The binder covers a broad surface of the N-acetyltransferase domain of YitH, an uncharacterized Bacillus subtilis protein: a set of strands, with neighbouring loops and helices. It is a 73-residue minibinder, and two of its own strands pair with the target's.

Target sequence: DELIKLHEEHVSGLLRLCGQAGWPDYGEQELKLLVQQGRFFGYQNVSGDIISCIGLFLFGRLTSIGLVIVDKEYQRLGLGRRMVNACITQTDENTAIRLCATKEGLPLYEKAGFHTAGSVRKYSCHSFQPYTKKLD

Starting binder: MKRYELVRPDGEIIVLTEDEFEELLEEQGFEEEEEFGSSPWYFWSLFNGKATAYEISSEEPDDVRVLAKVRTR

Predicted complex (target, then binder):
Amino acid sequence: DELIKLHEEHVSGLLRLCGQAGWPDYGEQELKLLVQQGRFFGYQNVSGDIISCIGLFLFGRLTSIGLVIVDKEYQRLGLGRRMVNACITQTDENTAIRLCATKEGLPLYEKAGFHTAGSVRKYSCHSFQPYTKKLD
Amino acid sequence: MKRYELVRPDGEIIVLTEDEFEELLEEQGFEEEEEFGSSPWYFWSLFNGKATAYEISSEEPDDVRVLAKVRTR
């Protein structure tokens, strides 16, 4: 099996994985935007269905990994570990990688060499003001 | 102990004081996400106008953690 780059035509598969993971905030439109602006990768089964995904996002000096999902029927086969390692390998060795991990995901990332840098509360706004606000 | 970050729709990360963070959340109508997966420090496109803000505590235990890896070799 080879890790493939995902494109817009794979968004329906990504939506299915997000639904399976219980992440309702990622709809079709959001996933299209994320695919266009990120590097998304995944594995397929023999039928061509997307059975896992991972996103790699570049923000200047910061790289982030997100949307790491493995179809429940394909878990415990090492797919998550392989995807995380592949993204690390593709990242410039001088670039820090940061991610937010759930409790369930911690063992995977710790084995890949991540360490805890803090705990986080996340807030989102759907209608952020389009003009940049200068803060002193 | 705590760090406050705003990720703008264009991906720029701005560090805020606690007062600035609270004012931003109130003025822009941010809502806390109580459940979220391993998501990137990402920005939303201009088309959706979505922004994300983070309150990060280096010493506080909880179920969601910021993890980091510096790949220097």

All structures and changes in binding here are computed from modelled interfaces, not measured.

## Variant 1: the fourth strand

Predicted affinity for the Leu67Ile, Lys69Arg variant stays about the same. Leu67 lies against target Leu99, Leu106 and Phe114, whereas Ile67 pairs with Ala117 and Gly118. Position 69 likewise trades its backbone partner, target Ile97, for His115. The strand seems to slip into a comparable pairing, and the starting binder remains the working design.

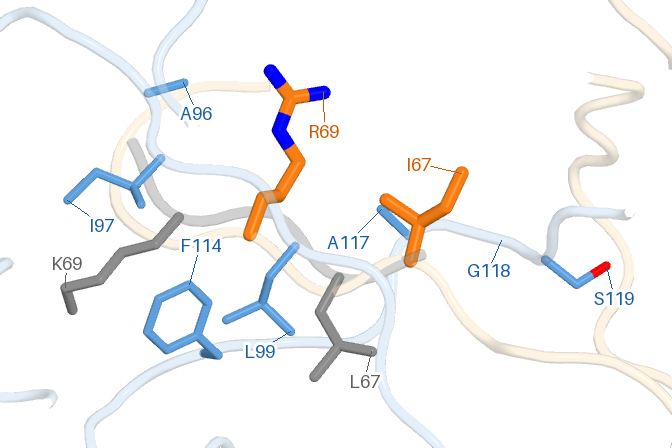
Leu67Ile and Lys69Arg near target Leu99, Phe114 and Ala117, with old side chains gray, new ones orange and target residues blue. Only one of the repeated predictions is pictured each time, with dashes for its possible hydrogen bonds; the text counts only contacts that most of the models share.

## Variant 2: the loop after the third strand

With Glu60Leu and Pro61Asp, the modelled grip on the target tightens. Glu60 only grazes target Ser119, while Leu60 settles against Gly118, where the lack of a side chain may leave room for a nonpolar group. Asp61 brushes Ser119, adding little to the detached proline. Both edits enter the working design.

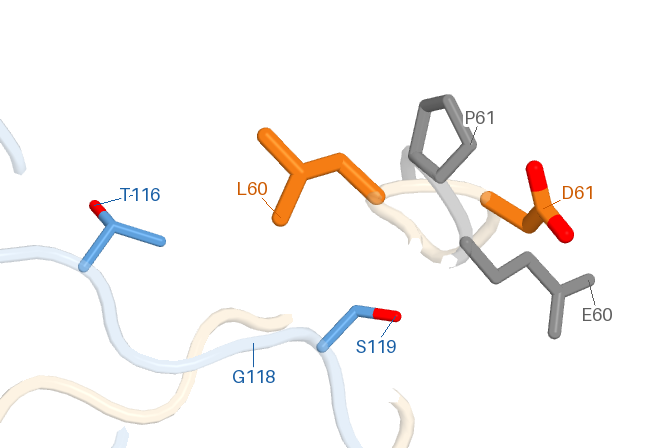
Glu60Leu and Pro61Asp beside target Thr116, Gly118 and Ser119.

## Variant 3: the long central loop

Per the model, Ser39Asp, Phe43Val and Lys50Arg together probably boost affinity. Where serine makes only glancing contacts, Asp39 hydrogen-bonds to target Tyr26, a natural partner for a carboxylate. Yet Val43 gives up phenylalanine's contacts with target Leu33, Leu34, Gln37 and Phe59, and Arg50 sits more loosely against His126. The new bond, or a backbone bond gained between binder Gly49 and target Phe128, may outweigh those losses. All three edits are kept.

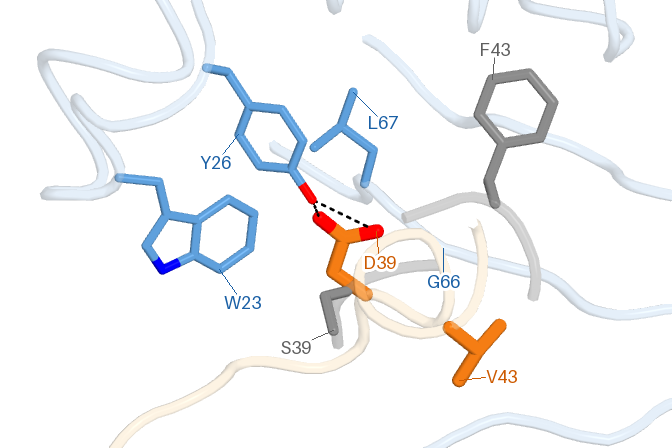
Phe43Val and Ser39Asp, with the old binder overlaid on the new pose and target Trp23, Tyr26 and Leu67 drawn.

## Variant 4: positions 38 and 41

If the binder takes on Ser38Gly and Trp41Met, its predicted engagement is enhanced. In the central loop, Gly38 exchanges serine's hydrogen bond to target Tyr109 for a backbone bond with target Leu67. Trp41 has no lasting contact in the working design, but Met41 nestles against target Leu99 and Cys100, its backbone bonding to Ser64. Two more flexible residues plausibly let the loop seat better, and both are carried forward.

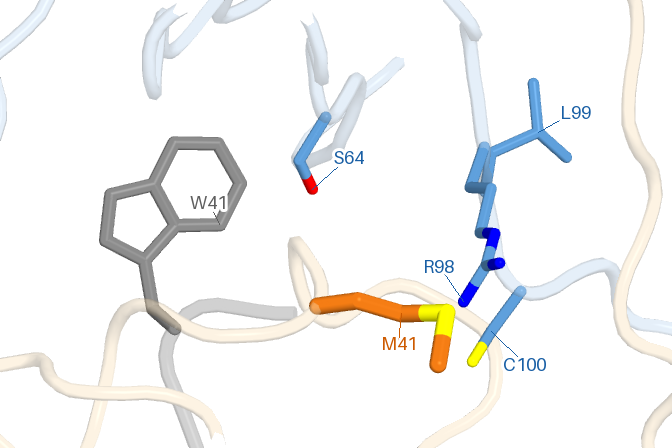
Trp41Met near target Ser64, Leu99 and Cys100, with the old binder overlaid on the new pose.

## Variant 5: positions 41 and 68

For Met41Trp with Ala68Phe, the model calls binding greatly weakened. Trp41 leaves target Leu99 for Arg98 and Val120, still touching Cys100. On the fourth strand, Phe68 keeps alanine's bonds to target His115 and also presses against Arg98 and Ala117. Two large rings around one arginine may be too crowded. Neither edit is kept.

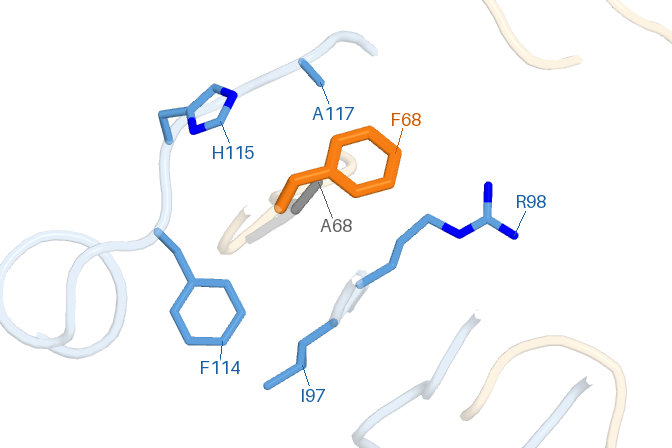
Ala68Phe beside target Arg98, His115 and Ala117.

## Variant 6: positions 35, 44 and 48

With Glu35Phe, Trp44Tyr and Asn48Thr in the central loop, computed affinity roughly matches the working design. Unlike the glutamate, Phe35 reaches target Cys100, Val120 and Lys122, but binder Phe36 loses Val120 and Arg121, so one ring seems to displace another. Position 44 moves from target Tyr26 to Lys122, and position 48 loses a faint touch on His126. The working design stands.

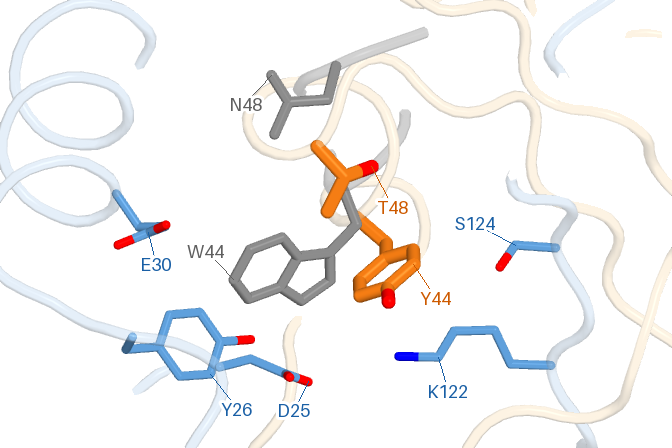
Trp44Tyr and Asn48Thr with target Tyr26, Lys122 and Ser124.

## Variant 7: positions 4, 35 and 44

Predicted affinity for the Tyr4Phe, Glu35Phe, Trp44Tyr variant goes down. Position 4, on the first strand, has no stable target contact either way. Phe35 again takes over from Phe36, while Tyr44 leaves target Tyr26 and only skims Lys122. That looser seat may contribute, and the edits are dropped.

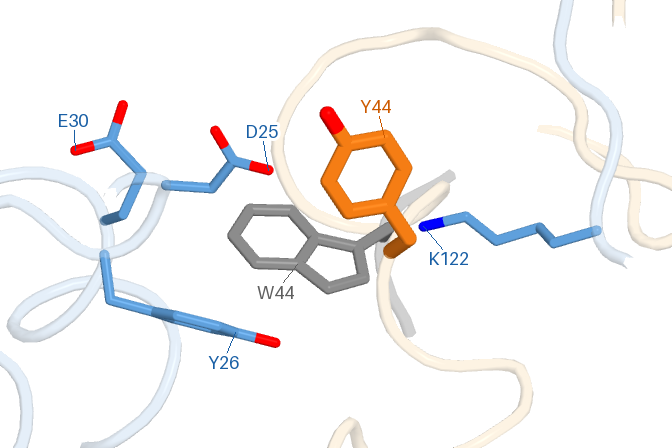
Trp44Tyr with target Asp25, Tyr26 and Lys122.

## Variant 8: positions 10, 35 and 44

With Asp10Ser, Glu35Phe and Trp44Tyr, the modelled grip loosens. Loop position 10 stays off the target, Phe35 again displaces Phe36, and Tyr44 now rests on target Ser124 instead of Tyr26. The contacts do not clearly explain why this fares worse than variant 6, but the shared pair gives no predicted gain in any combination tried. Nothing is kept.

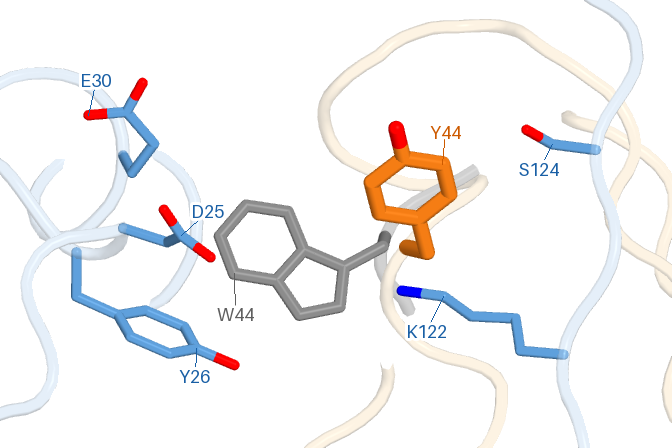
Trp44Tyr with target Tyr26, Lys122 and Ser124.

## Variant 9: positions 27 and 62

Per the model, Glu27Leu with Asp62Glu probably does little to affinity. Helix position 27 remains out of contact. In the loop, Glu62, one carbon longer than the unengaged aspartate, forms a salt bridge with target Arg121 and a backbone bond to Ser119. An exposed ion pair may barely repay the cost of shedding water. The working design is unchanged.

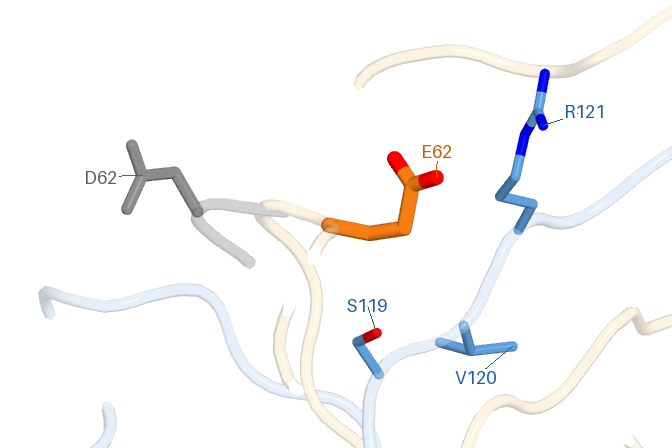
Asp62Glu near target Ser119 and Arg121, with the old binder overlaid on the new pose.

## Variant 10: positions 41, 56 and 71

If the binder takes on Met41Thr, Ile56Leu and Arg71Asp, its engagement will likely be severely impaired. The short Thr41 loses methionine's contacts, while Leu56, on the third strand, keeps target Val120. On the fourth strand, Arg71 bonds to the backbone of target Ile88 and Thr91 and pairs with Asn94 and Thr95. Asp71 loses all this, perhaps repelled by target Asp92 and Glu93. Either loss could matter, and the variant is set aside.

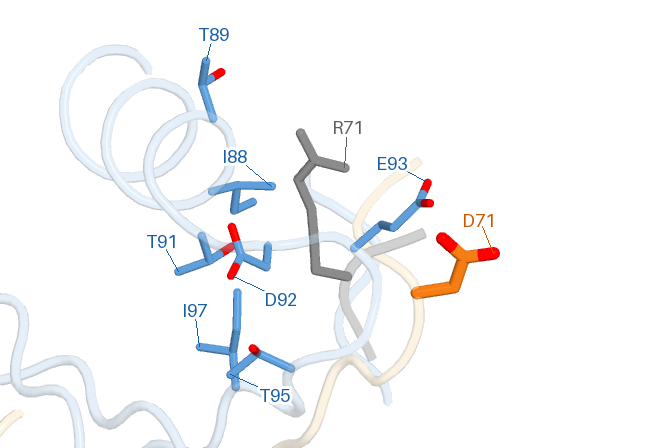
Arg71Asp near target Ile88, Thr91, Asp92 and Glu93.

## Variant 11: positions 32, 42 and 64

For the loop edits Glu32Leu, Tyr42Pro and Val64Phe, the model calls binding much weaker. Leu32 cannot form glutamate's salt bridge with target Arg121. Pro42 retains target Phe59 but loses Leu62 and tyrosine's hydrogen bond to Arg98. The larger Phe64 shifts its side chain from target Val120 to Cys100 and Thr102. The polar losses are plausible causes, though not isolated. None is adopted.

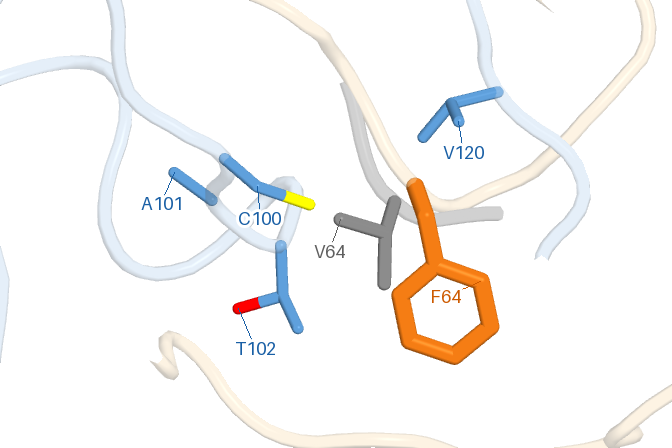
Val64Phe among target Cys100, Thr102 and Val120.

## Variant 12: the helix and the loop beyond

With Leu24Val, Phe30Met and Glu31Asp, computed affinity is about level with the working design. The shorter Val24 loses target Leu135. Met30 misses target Phe128 but still covers Tyr123, Ser124 and Cys125, apparently an adequate nonpolar substitute. Position 31 bonds to Ser124 through its backbone with either side chain. The working design stays.

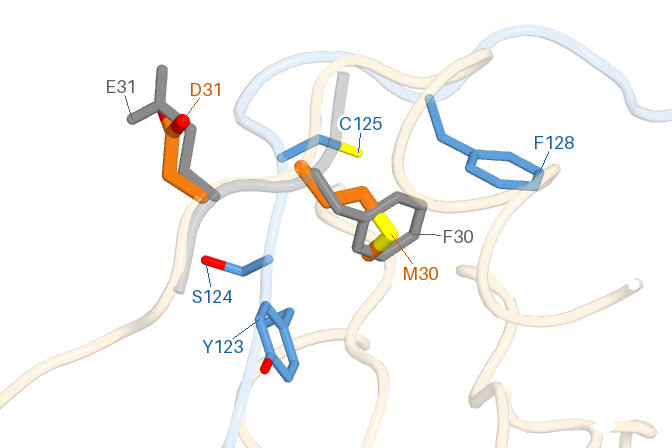
Phe30Met and Glu31Asp along target Tyr123, Ser124, Cys125 and Phe128.

## Variant 13: positions 52, 61 and 70

Predicted affinity for the Thr52Tyr, Asp61His, Val70Asn variant falls. On the third strand, Tyr52 adds target Ser124 to threonine's contact with Lys122, and loop residue His61 engages Ser119 more closely. However, the polar Asn70 loses valine's fourth-strand contact with target Asn94, and binder Glu32 loses its salt bridge. These losses may dominate, and the edits are discarded.

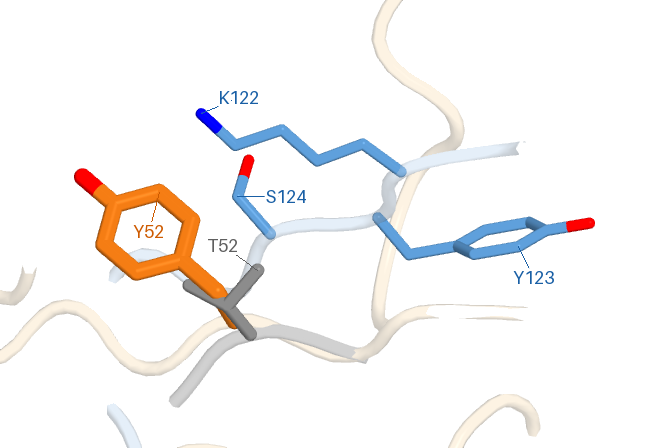
Thr52Tyr beside target Lys122, Tyr123 and Ser124.

## Variant 14: positions 8 and 56

With Arg8Asp and Ile56Tyr, the modelled grip slackens. Reversing the charge on the first strand removes a salt bridge to target Asp136. Tyr56 touches target Val120 just as isoleucine does, so its extra bulk finds no new partner. Either edit could be responsible, and neither is kept.

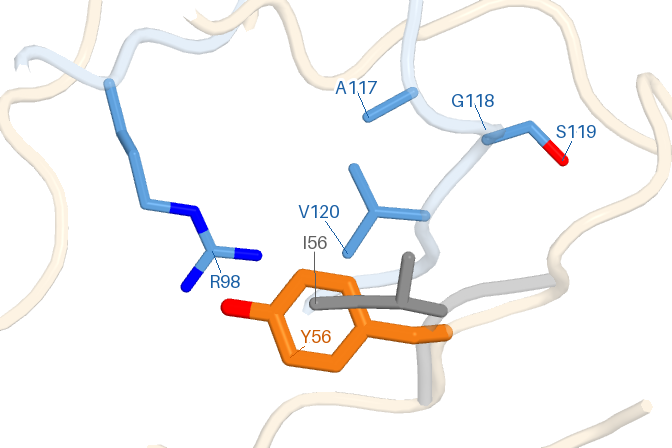
Ile56Tyr near target Arg98, Ser119 and Val120.

## Variant 15: the helix

Per the model, Glu20Asp with Gln28Ile probably lowers affinity. Asp20 loses a marginal contact with target Lys134. Ile28 still meets target Phe128 but lacks the amide that bonds to the Gln129 backbone, which seems the likelier cost. The working design is retained.

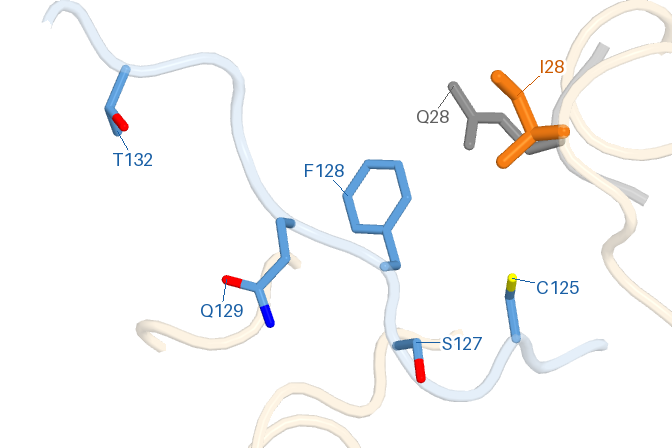
Gln28Ile beside target Phe128 and Gln129.

## Variant 16: positions 33 and 57

If the binder takes on Glu33His and Ser57Val, its predicted engagement is sharply impaired. In the loop, His33 stays against target Lys122 but loses glutamate's hydrogen bond to Ser124, and the neighbouring Glu32 salt bridge disappears. Val57 keeps the third strand's pairing with target Ser119 and adds side-chain contact. This suggests the basic stretch of target prefers acidic partners. Both edits are dropped.

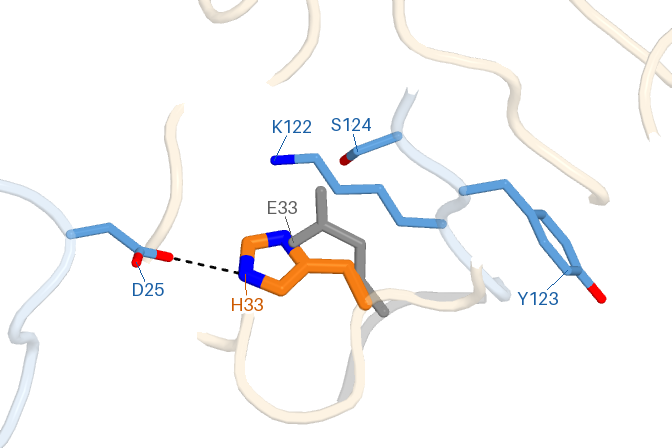
Glu33His near target Asp25, Lys122 and Ser124.

## Variant 17: positions 30 and 71

For Phe30Thr with Arg71Leu, the model calls binding far weaker. The small Thr30 loses target Tyr123 and Phe128, whereas methionine preserved the Tyr123 contact. Leu71 keeps the strand pairing and touches target Ile88, Thr91 and Ile97, but cannot supply arginine's side-chain hydrogen bonds. Both changes plausibly hurt, and neither is kept.

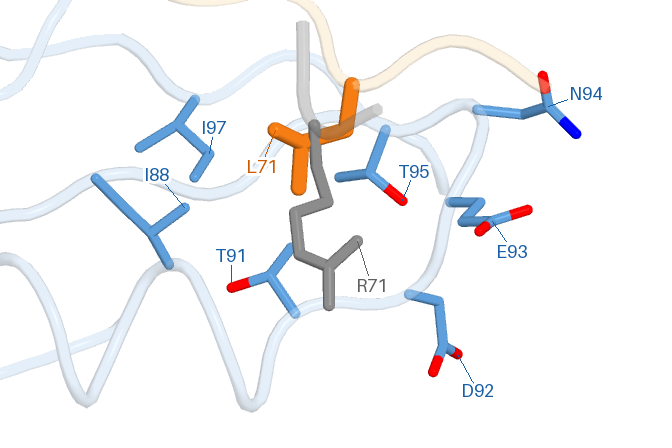
Arg71Leu near target Ile88, Thr91, Glu93 and Ile97.

## The final design

The best design overall is variant 4, carrying Ser38Gly, Ser39Asp, Trp41Met, Phe43Val, Lys50Arg, Glu60Leu and Pro61Asp. It is predicted to bind far better than the start, with a confidently modelled interface. In this model Val43 does make contact, with target Leu34, Phe57 and Phe59.

Final binder: MKRYELVRPDGEIIVLTEDEFEELLEEQGFEEEEEFGGDPMYVWSLFNGRATAYEISSELDDDVRVLAKVRTR

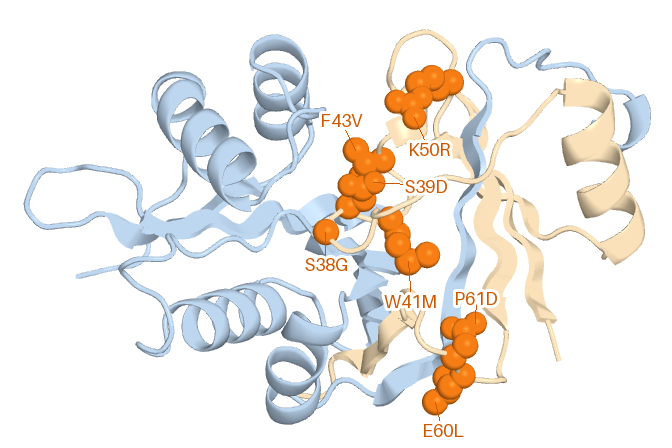
The final complex, with the target pale blue, the binder pale orange and side chains that differ from the start as orange spheres.

## What this target wants

The predictions favor a binder anchored by backbone pairing, its third strand along target Ser119 to Cys125 and its fourth along Asn94 to Ala101 and His115 to Gly118. Since edits always came in groups, individual side-chain preferences are inferences.

In the binder's loops, the favored residues are glycine at 38, aspartate at 39 facing target Tyr26, methionine at 41 against Leu99 and Cys100, and leucine at 60 over Gly118. Position 30 suits a large nonpolar residue that reaches target Tyr123, and Phe36 already covers Val120 without needing a second ring.

The predictions also favor keeping the binder's polar anchors: Arg8, Gln28, Glu32, Glu33, Tyr42 and Arg71. They argue against reversing their charges or removing their hydrogen bonds, against shrinking positions 30 and 41 to threonine, and against bulky aromatics at 56, 64 and 68.